# Editing an antibody Fv against a nucleotidyltransferase

The target is a nucleotidyltransferase from Candidatus Shapirobacteria, possibly a single domain of it.

Target sequence: MYNGDRKVSKKDLIIAKEYLLWLKKNGVRFNKGYIFGSRAKGTARKDSDLDICIVSDDFGKDLHDQRVELMNLSMKISDIIEPHPMTTVDFNDKYNTLAYEVKKWGVVV

Starting Fv, each chain numbered sequentially: VH: EVQLVESGGGVVQPGGSLRLSCAASGFSIKDDYVHWVRQAPGKGLEWVSVIFTILGPAYYADSVKGRFSISRDDSKNSLYLQMNSLRTEDTALYYCAKLLFLGVSVDDDDEEDEDVWGQGTTVTVSS VL: QSVLTQPPSASGTPGQRVTISCSGSSSDIGDDDVNWYQQLPGTAPKLLIYSNNKRPSGVPDRFSGSKSGTSASLAISGLQSEDEADYYCAAVDVHGITVFGGGTKLTVL

Predicted complex (target, then binder):
């Protein structure tokens, strides 16, 4: 019987926190970061990505390029990181399915 | 059993230097944040420094910036605090501590890692 | 760097409820999690409350924490003589950088 707890490993949480600090150091401004996906749900395998949603008012017009930049920065921290930039507008959109998943299952970093 | 043991304290004159050590056992220091926290005689707790695990940036309290340097030796499972240009107000009991910084997974109770503090090592800065 | 403000002392009699306040700026308490520590005479501090209101294993439920705006509070119900100690609040940012309050000496009369 699982009591509904969502659990992120300590190692994954440290990777995510140090990634977000590295983003700030490199001039990426954001409101919040969330771990989501299989590692937040407790269904991750050893080779699963570490899915991180980064919510910022500064994202939007060039989202593809912004994701590429976030991927490039992640390489200094860990090769398992999969960044997902999201605007605050999309995060607050009740019909956005990714935002819904992050709000339901995500762990704030 | 998870333990932290500080050493290297002593008596030094103002302007002098000391190097504190913190030996960890029961966990790998590369996998956790271990902090320096100090407590002057009869005073409260003051956070001093932390070093991050992956890229290794260090953070310091304003009161010690430019004078203290934190470092880590993963092969010895040890954390260090190099203290230079010591002042009388640096007189304190210096702890290393594995502070619970993770809010822990959402809705989990408190069954995860606990805080671990060493016994402290005394630094006295006096003429 | 900011200082968290606590009353320097508090007192109560066995069985009473005592609260200890902790106040700071929005950049200290408003954005950060609050931890509470107990320090018995001659010992290292012990974590009582983390993430504003959560108790570590082994901490009795008569200790509780709360946070609202720029203030946090530790409540001790059913006060006991062994609760006589110094109590510290601490604001912990997402990176682990910590600011302690000045401490409150609790006397059990």
């Amino acid at each position: 019987m699982y009591n509904g707890d969502r659990k992120v490993s300590k190692k994954d949480l440290i990777i995510a926190k140090e990634y977000l600090l590295w983003l700030k150091k490199n001039g990426v401004r954001f409101n919040k970061g969330y771990i989501f996906g299989s590692r937040a749900k407790g269904t991750a395998r050893k080779d699963s990505d570490l899915d991180i949603c980064i919510v910022s008012d500064d994202f939007g017009k060039d989202l593809h390029d912004q994701r590429v930049e976030l991927m490039n920065l992640s390489m200094k921290i860990s090769d398992i990181i999969e960044p997902h930039p999201m605007t605050t507008v999309d995060f607050n959109d009740k019909y956005n399915t990714l935002a819904y998943e992050v709000k339901k299952w995500g762990v704030v970093v | 059993e998870v333990q932290l043991v500080e050493s290297g304290g002593g008596v030094v004159q103002p302007g002098g230097s000391l190097r504190l050590s913190c030996a960890a056992s029961g966990f790998s220091i590369k996998d956790d944040y271990v902090h320096w926290v100090r407590q002057a005689p009869g005073k409260g707790l003051e956070w001093v420094s932390v070093i991050f695990t992956i890229l290794g940036p260090a953070y310091y309290a304003d009161s010690v910036k430019g004078r203290f340097s934190i470092s880590r030796d993963d092969s010895k499972n040890s954390l260090y605090l190099q203290m230079n240009s010591l002042r009388t107000e640096d007189t304190a009991l210096y702890y290393c501590a594995k502070l619970l910084f993770l809010g822990v997974s959402v809705d989990d109770d408190d069954e995860e890692d606990e805080d671990v503090w060493g016994q402290g090592t005394t630094v006295t800065v006096s003429s | 760097q900011s200082v968290l403000t606590q009353p320097p002392s508090a007192s109560g009699t066995p069985g009473q409820r005592v609260t200890i306040s902790c106040s700071g700026s929005s950049s200290d308490i408003g954005d950060d999690d609050v931890n509470w520590y107990q320090q018995l005479p001659g010992t290292a501090p012990k974590l009582l409350i983390y993430s504003n209101n959560k108790r570590p294993s082994g901490v009795p439920d008569r200790f509780s924490g709360s946070k609202s705006g720029t203030s946090a509070s530790l409540a001790i119900s059913g006060l006991q003589s062994e609760d006589e100690a110094d109590y510290y609040c601490a604001a912990v940012d997402v990176h682990g950088i910590t600011v302690f309050g000045g401490g409150t000496k609790l006397t059990v009369l």

All structures and binding outcomes here are computed predictions, and none comes from an experiment.

## Trial 1: H:D32I

Each trial edits the template, the best design so far; H: and L: mark the binder's heavy and light chains, and unprefixed residues are the target's. What happens when H:Asp32 in CDR-H1 becomes a hydrophobic isoleucine?

Prediction: Affinity is lower. Neither the starting Fv nor the variant is placed reliably on the target, so contacts cannot explain the drop.

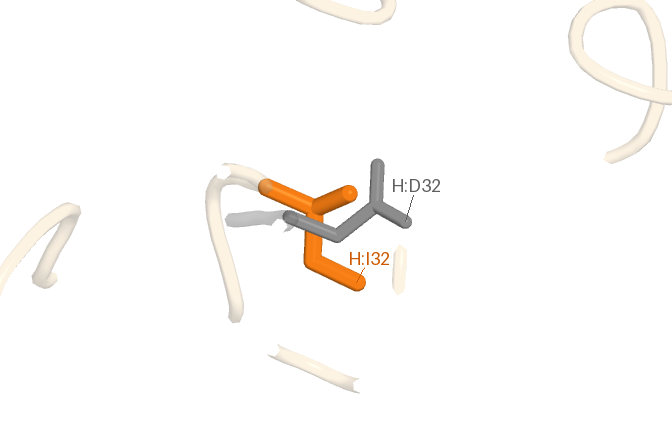
H:D32I, with no target residue near enough to draw; close-ups show old side chains in gray, new ones in orange and target residues in blue. In every panel, a dashed line is a polar contact in that particular model; some don't hold up in repeat predictions, and the text doesn't count them.

## Trial 2: H:D32V

How does the smaller valine fare at the same position?

Prediction: Affinity is lower here too. Both hydrophobic replacements remove a negative charge, which may matter, but the binding mode remains uncertain.

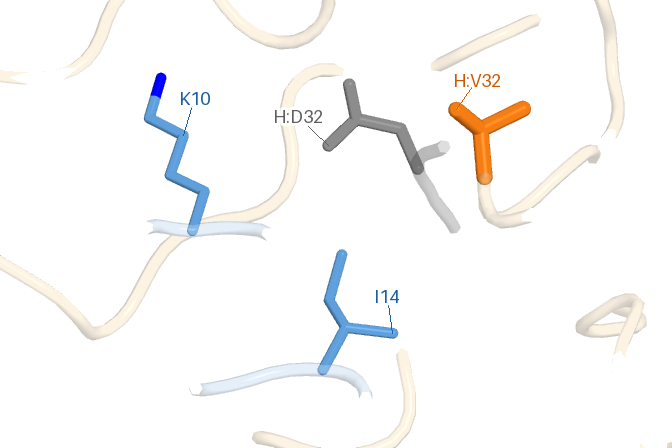
H:D32V with target Lys10 and Ile14.

## Trial 3: H:D108Q and H:D113Y

What if two aspartates in the acidic CDR-H3 become neutral glutamine and tyrosine?

Prediction: The pair lowers affinity. With no dependable model of the complex, neither edit can be tied to a contact.

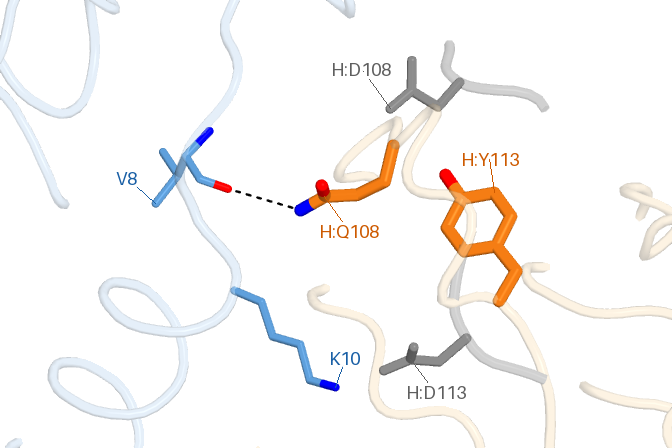
H:D108Q and H:D113Y with target Val8 and Lys10.

## Trial 4: H:Y33F

Phenylalanine keeps the ring of H:Tyr33 in CDR-H1 but lacks its hydroxyl. Does that matter?

Prediction: Affinity falls. The hydroxyl may be useful, though the uncertain placement reveals no partner for it.

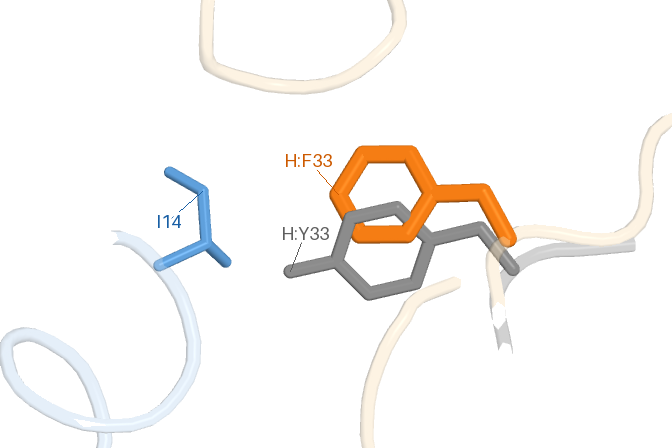
H:Y33F with target Ile14.

## Trial 5: H:D32K and H:Y59F

What follows from reversing the charge of H:Asp32 while removing the hydroxyl of H:Tyr59 in CDR-H2?

Prediction: Affinity is lower. This is another loss on replacing H:Asp32, but the second edit and an unresolved binding mode leave the cause open.

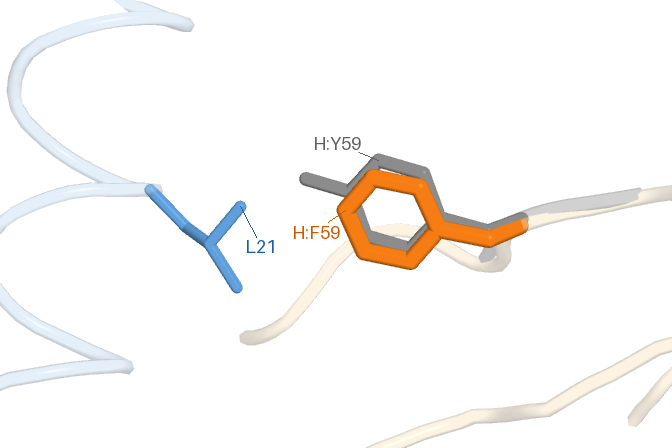
H:Y59F with target Leu21.

## Trial 6: H:V106I

Does one extra carbon on H:Val106 in CDR-H3 make a difference?

Prediction: Affinity is about the same. The swap preserves a branched, hydrophobic side chain, and the Fv still has no well-defined position. The template stays.

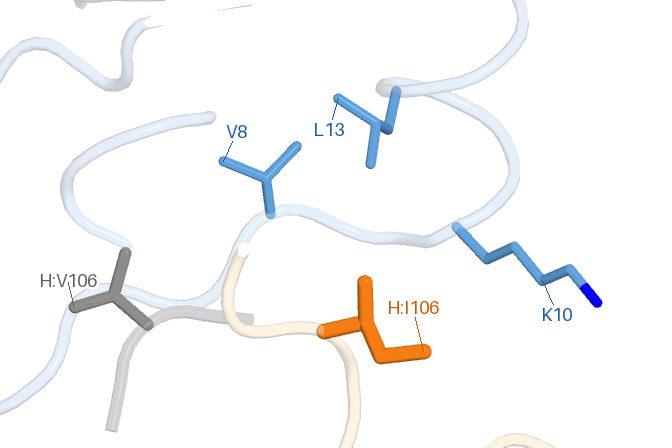
H:V106I with target Val8, Lys10 and Leu13.

## Trial 7: H:K98Y and H:L102Y

How does CDR-H3 respond to tyrosines in place of a lysine and a leucine?

Prediction: Affinity comes out lower. The edits remove a positive charge and add aromatic bulk, but the model is too uncertain to show what either does.

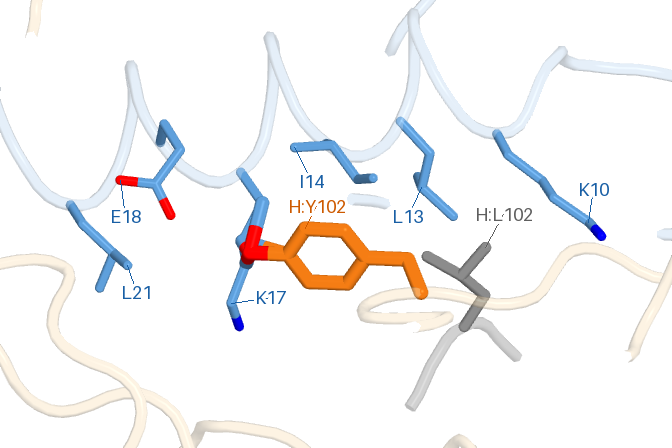
H:L102Y with target Lys10, Leu13, Ile14, Lys17, Glu18 and Leu21.

## Trial 8: H:F52R and H:I54H

What if two hydrophobic CDR-H2 residues become charged arginine and polar histidine?

Prediction: Affinity drops. The loop may need its hydrophobic character, although no trustworthy contacts support that inference here.

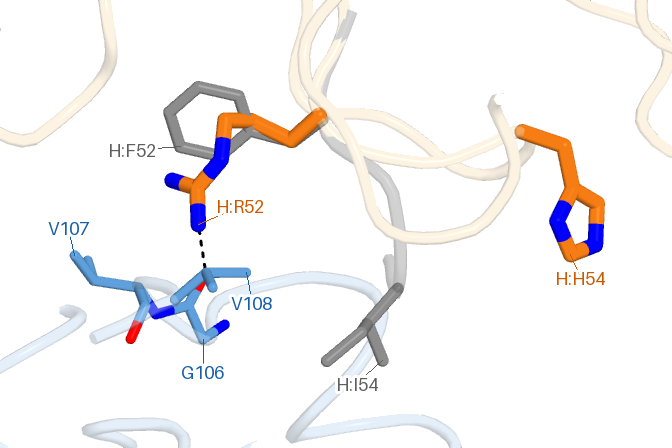
H:F52R and H:I54H with target Gly106, Val107 and Val108.

## Trial 9: H:T53I and L:D31A

What comes of making H:Thr53 in CDR-H2 hydrophobic while trimming L:Asp31 in CDR-L1 to alanine?

Prediction: Affinity is far higher, and this variant becomes the template. The Fv now settles against a target helix. H:Ile53 packs against Ile14, and its backbone forms a hydrogen bond with Glu18.

Isoleucine is branched like threonine but wholly nonpolar, which plausibly suits Ile14. L:Ala31 makes no consistent contact, yet losing its charge could help indirectly, so the gain belongs to the pair.

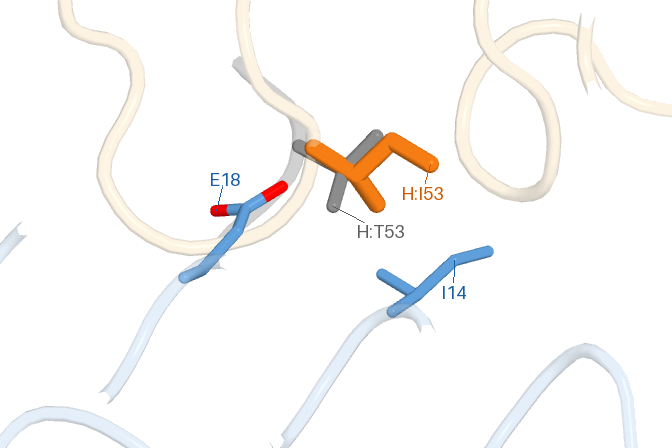
H:T53I with target Ile14 and Glu18.

## Trial 10: H:L100A and H:L102F

What happens when one CDR-H3 leucine shrinks to alanine and another becomes phenylalanine?

Prediction: Affinity is lower than the template's. Position H:100 has no lasting contact either way, while H:Phe102 grazes Leu13 and Lys17, where leucine grazed only Lys17.

The Fv shifts, bringing H:Phe101 against Lys10 and Ile14 and giving L:Val94 a backbone hydrogen bond to Lys17. These added contacts do not account for the loss.

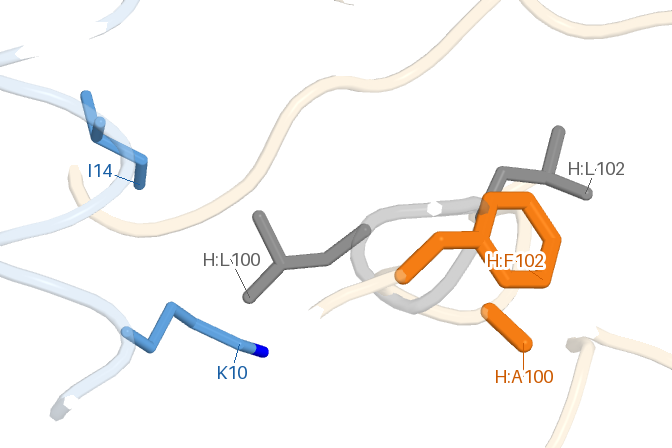
H:L102F and H:L100A with target Lys10 and Ile14.

## Trial 11: H:Y33D and H:D107G

What if CDR-H1 gains an aspartate at H:33 while CDR-H3 gives one up for glycine?

Prediction: The variant has lower affinity. H:Tyr33 packs against Ile14 and hydrogen-bonds to Glu18; aspartate loses both interactions and puts a negative charge near Glu18, probably causing repulsion. H:Gly107 also gives up a faint contact with Lys7.

As the Fv moves, H:Val104 reaches Val109 and H:Leu55 leaves Lys76. The earlier loss with H:Y33F fits a role for the tyrosine's hydroxyl.

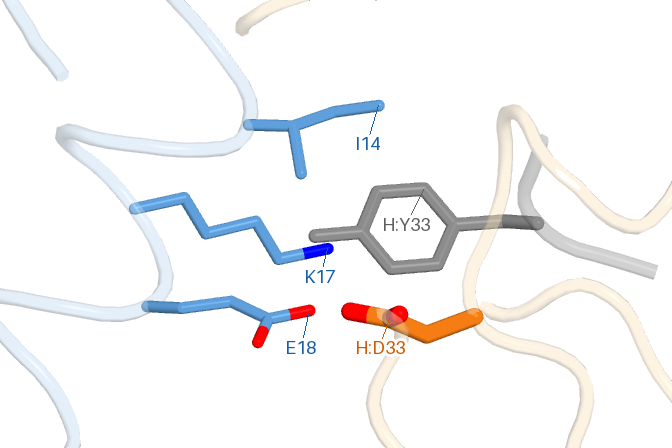
H:Y33D with target Ile14, Lys17 and Glu18.

## Trial 12: H:F52N and H:D107W

How does a small, polar asparagine at H:52 combine with a bulky tryptophan at H:107?

Prediction: Affinity is far lower. In the template, H:Phe52 rests against Glu18 and Leu21, and H:Asp107 brushes Lys7. The variant no longer docks in any dependable way. Lost hydrophobic packing, an ill-fitting tryptophan or both could be responsible.

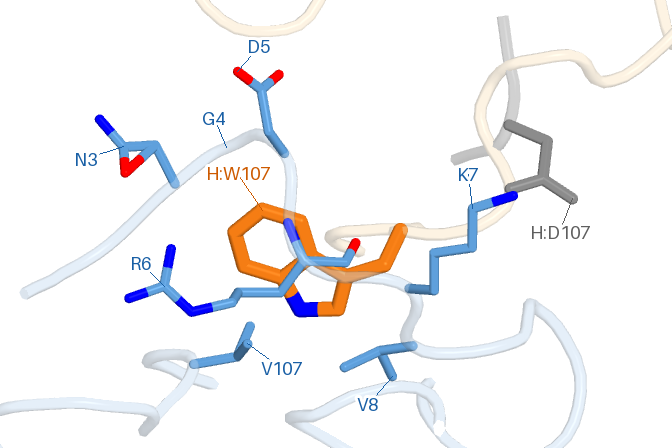
H:D107W, overlaid on the template's pose, with target Asn3, Gly4, Asp5, Arg6, Lys7, Val8 and Val107.

## Trial 13: H:P57E

What does a negatively charged glutamate do in place of H:Pro57 in CDR-H2?

Prediction: It gives higher affinity and is carried into the template. Proline only skims Lys25, whereas the longer glutamate forms a salt bridge with it. This edit comes alone, so the gain is its own, and the charge pairing is the likely reason.

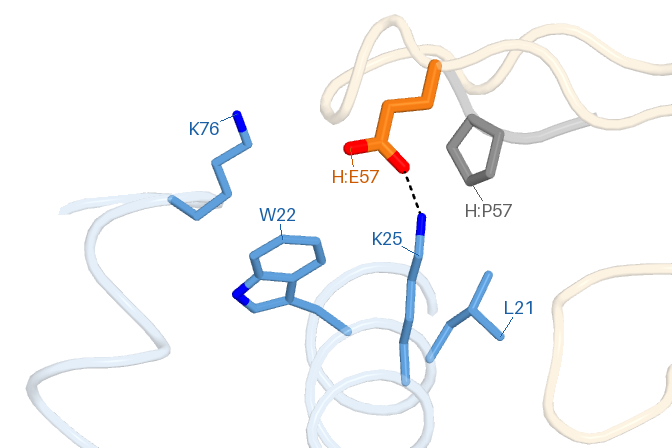
H:P57E with target Leu21, Trp22, Lys25 and Lys76.

## Trial 14: H:K30S and H:I54V

What results from shortening H:Lys30 in CDR-H1 to serine and H:Ile54 in CDR-H2 to valine?

Prediction: Affinity ends up lower. Neither residue at H:30 holds a contact. H:Ile54 packs against Ile14, Ile15, Glu18 and Ile77; valine keeps the last two and the backbone hydrogen bond to Glu18, but misses Ile14 and Ile15. It seems too short for this hydrophobic patch, though H:K30S may contribute.

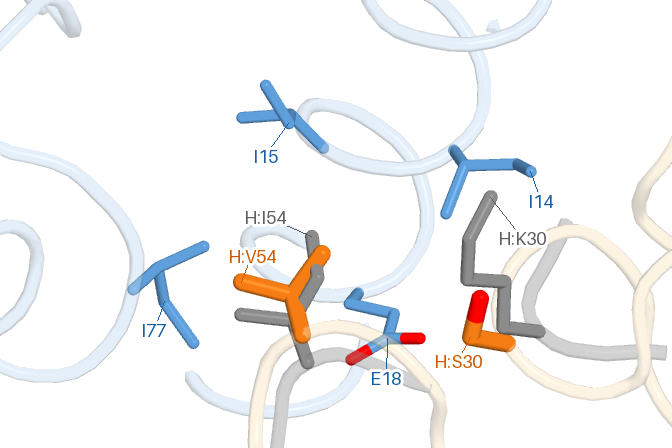
H:I54V and H:K30S with target Ile14, Ile15, Glu18 and Ile77.

## Trial 15: H:F52L and H:G103A

What if H:Phe52 becomes leucine and H:Gly103 in CDR-H3 gains a methyl group?

Prediction: Affinity is higher, and both edits join the template. H:Leu52 still packs against Glu18 but leaves Leu21, which L:His95 in CDR-L3 now meets. H:Ala103 grazes Lys17, where glycine also grazed Leu13. H:Tyr33 stops packing against Glu18 but keeps its hydrogen bond.

The contacts offer no clear explanation. Leucine stays hydrophobic, unlike the arginine and asparagine tried there, and alanine may stiffen its loop, but neither edit is tested alone.

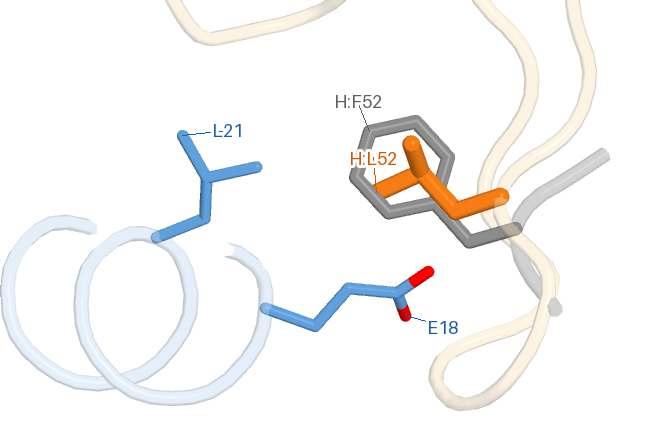
H:F52L with target Glu18 and Leu21.

## Trial 16: H:I54V and H:V106T

How does valine at H:54 fare in this template, alongside a polar threonine at H:106?

Prediction: Affinity is lower. H:Val54 retains its contacts with Glu18 and Ile77 but loses Ile15, and H:Thr106 drops valine's light touch on Val8. Both H:I54V variants lose Ile15, suggesting that isoleucine's reach matters, though each carries another edit.

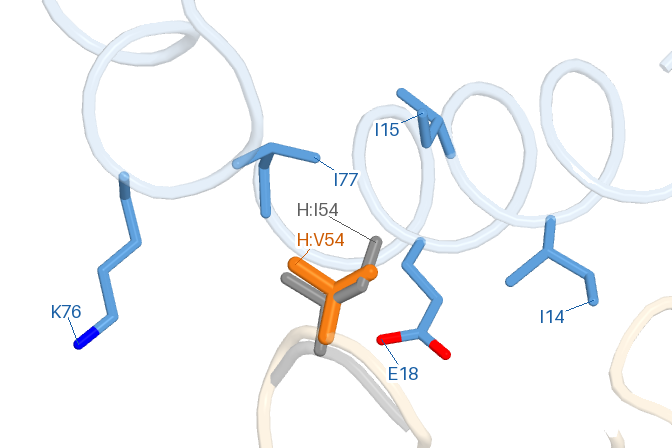
H:I54V with target Ile14, Ile15, Glu18, Lys76 and Ile77.

## What this target wants from a binder

The best design carries H:F52L, H:T53I, H:P57E, H:G103A and L:D31A. Its predicted affinity is far higher than the starting Fv's, and its interface is modelled with moderate confidence.

Final Fv: VH: EVQLVESGGGVVQPGGSLRLSCAASGFSIKDDYVHWVRQAPGKGLEWVSVILIILGEAYYADSVKGRFSISRDDSKNSLYLQMNSLRTEDTALYYCAKLLFLAVSVDDDDEEDEDVWGQGTTVTVSS VL: QSVLTQPPSASGTPGQRVTISCSGSSSDIGADDVNWYQQLPGTAPKLLIYSNNKRPSGVPDRFSGSKSGTSASLAISGLQSEDEADYYCAAVDVHGITVFGGGTKLTVL

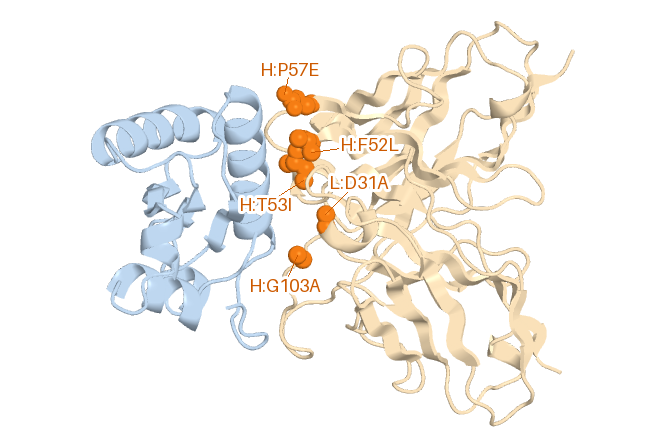
The final complex, with the target in pale blue, the binder in pale orange and side chains that differ from the start as orange spheres.

The predictions favor a hydrophobic CDR-H2 against the target's helices: leucine at H:52, isoleucine at H:53 for Ile14, and isoleucine at H:54 for Ile15 and Ile77. H:Leu55 adds packing against Trp22, Lys76 and Ile77. Glu18 is the hub, hydrogen-bonding with the backbone of H:53 through H:55 and with H:Tyr33.

Around this core, the models favor acidic side chains facing lysines: H:Glu57 with Lys25, H:Asp32 with Lys10 and H:Asp107 with Lys7. H:Phe101 packs against Lys17, H:Leu102 against Leu13 and Lys17, H:Val104 against Val107, and L:His95 against Leu21. H:Lys98 remains near the like-charged Lys10, a possible weakness.

The predictions disfavor replacing H:Asp32 or H:Tyr33 and, on the less certain evidence of paired edits, a negative charge beside Glu18, polar residues at H:52, a shorter or polar residue at H:54, and aromatic rings at H:102.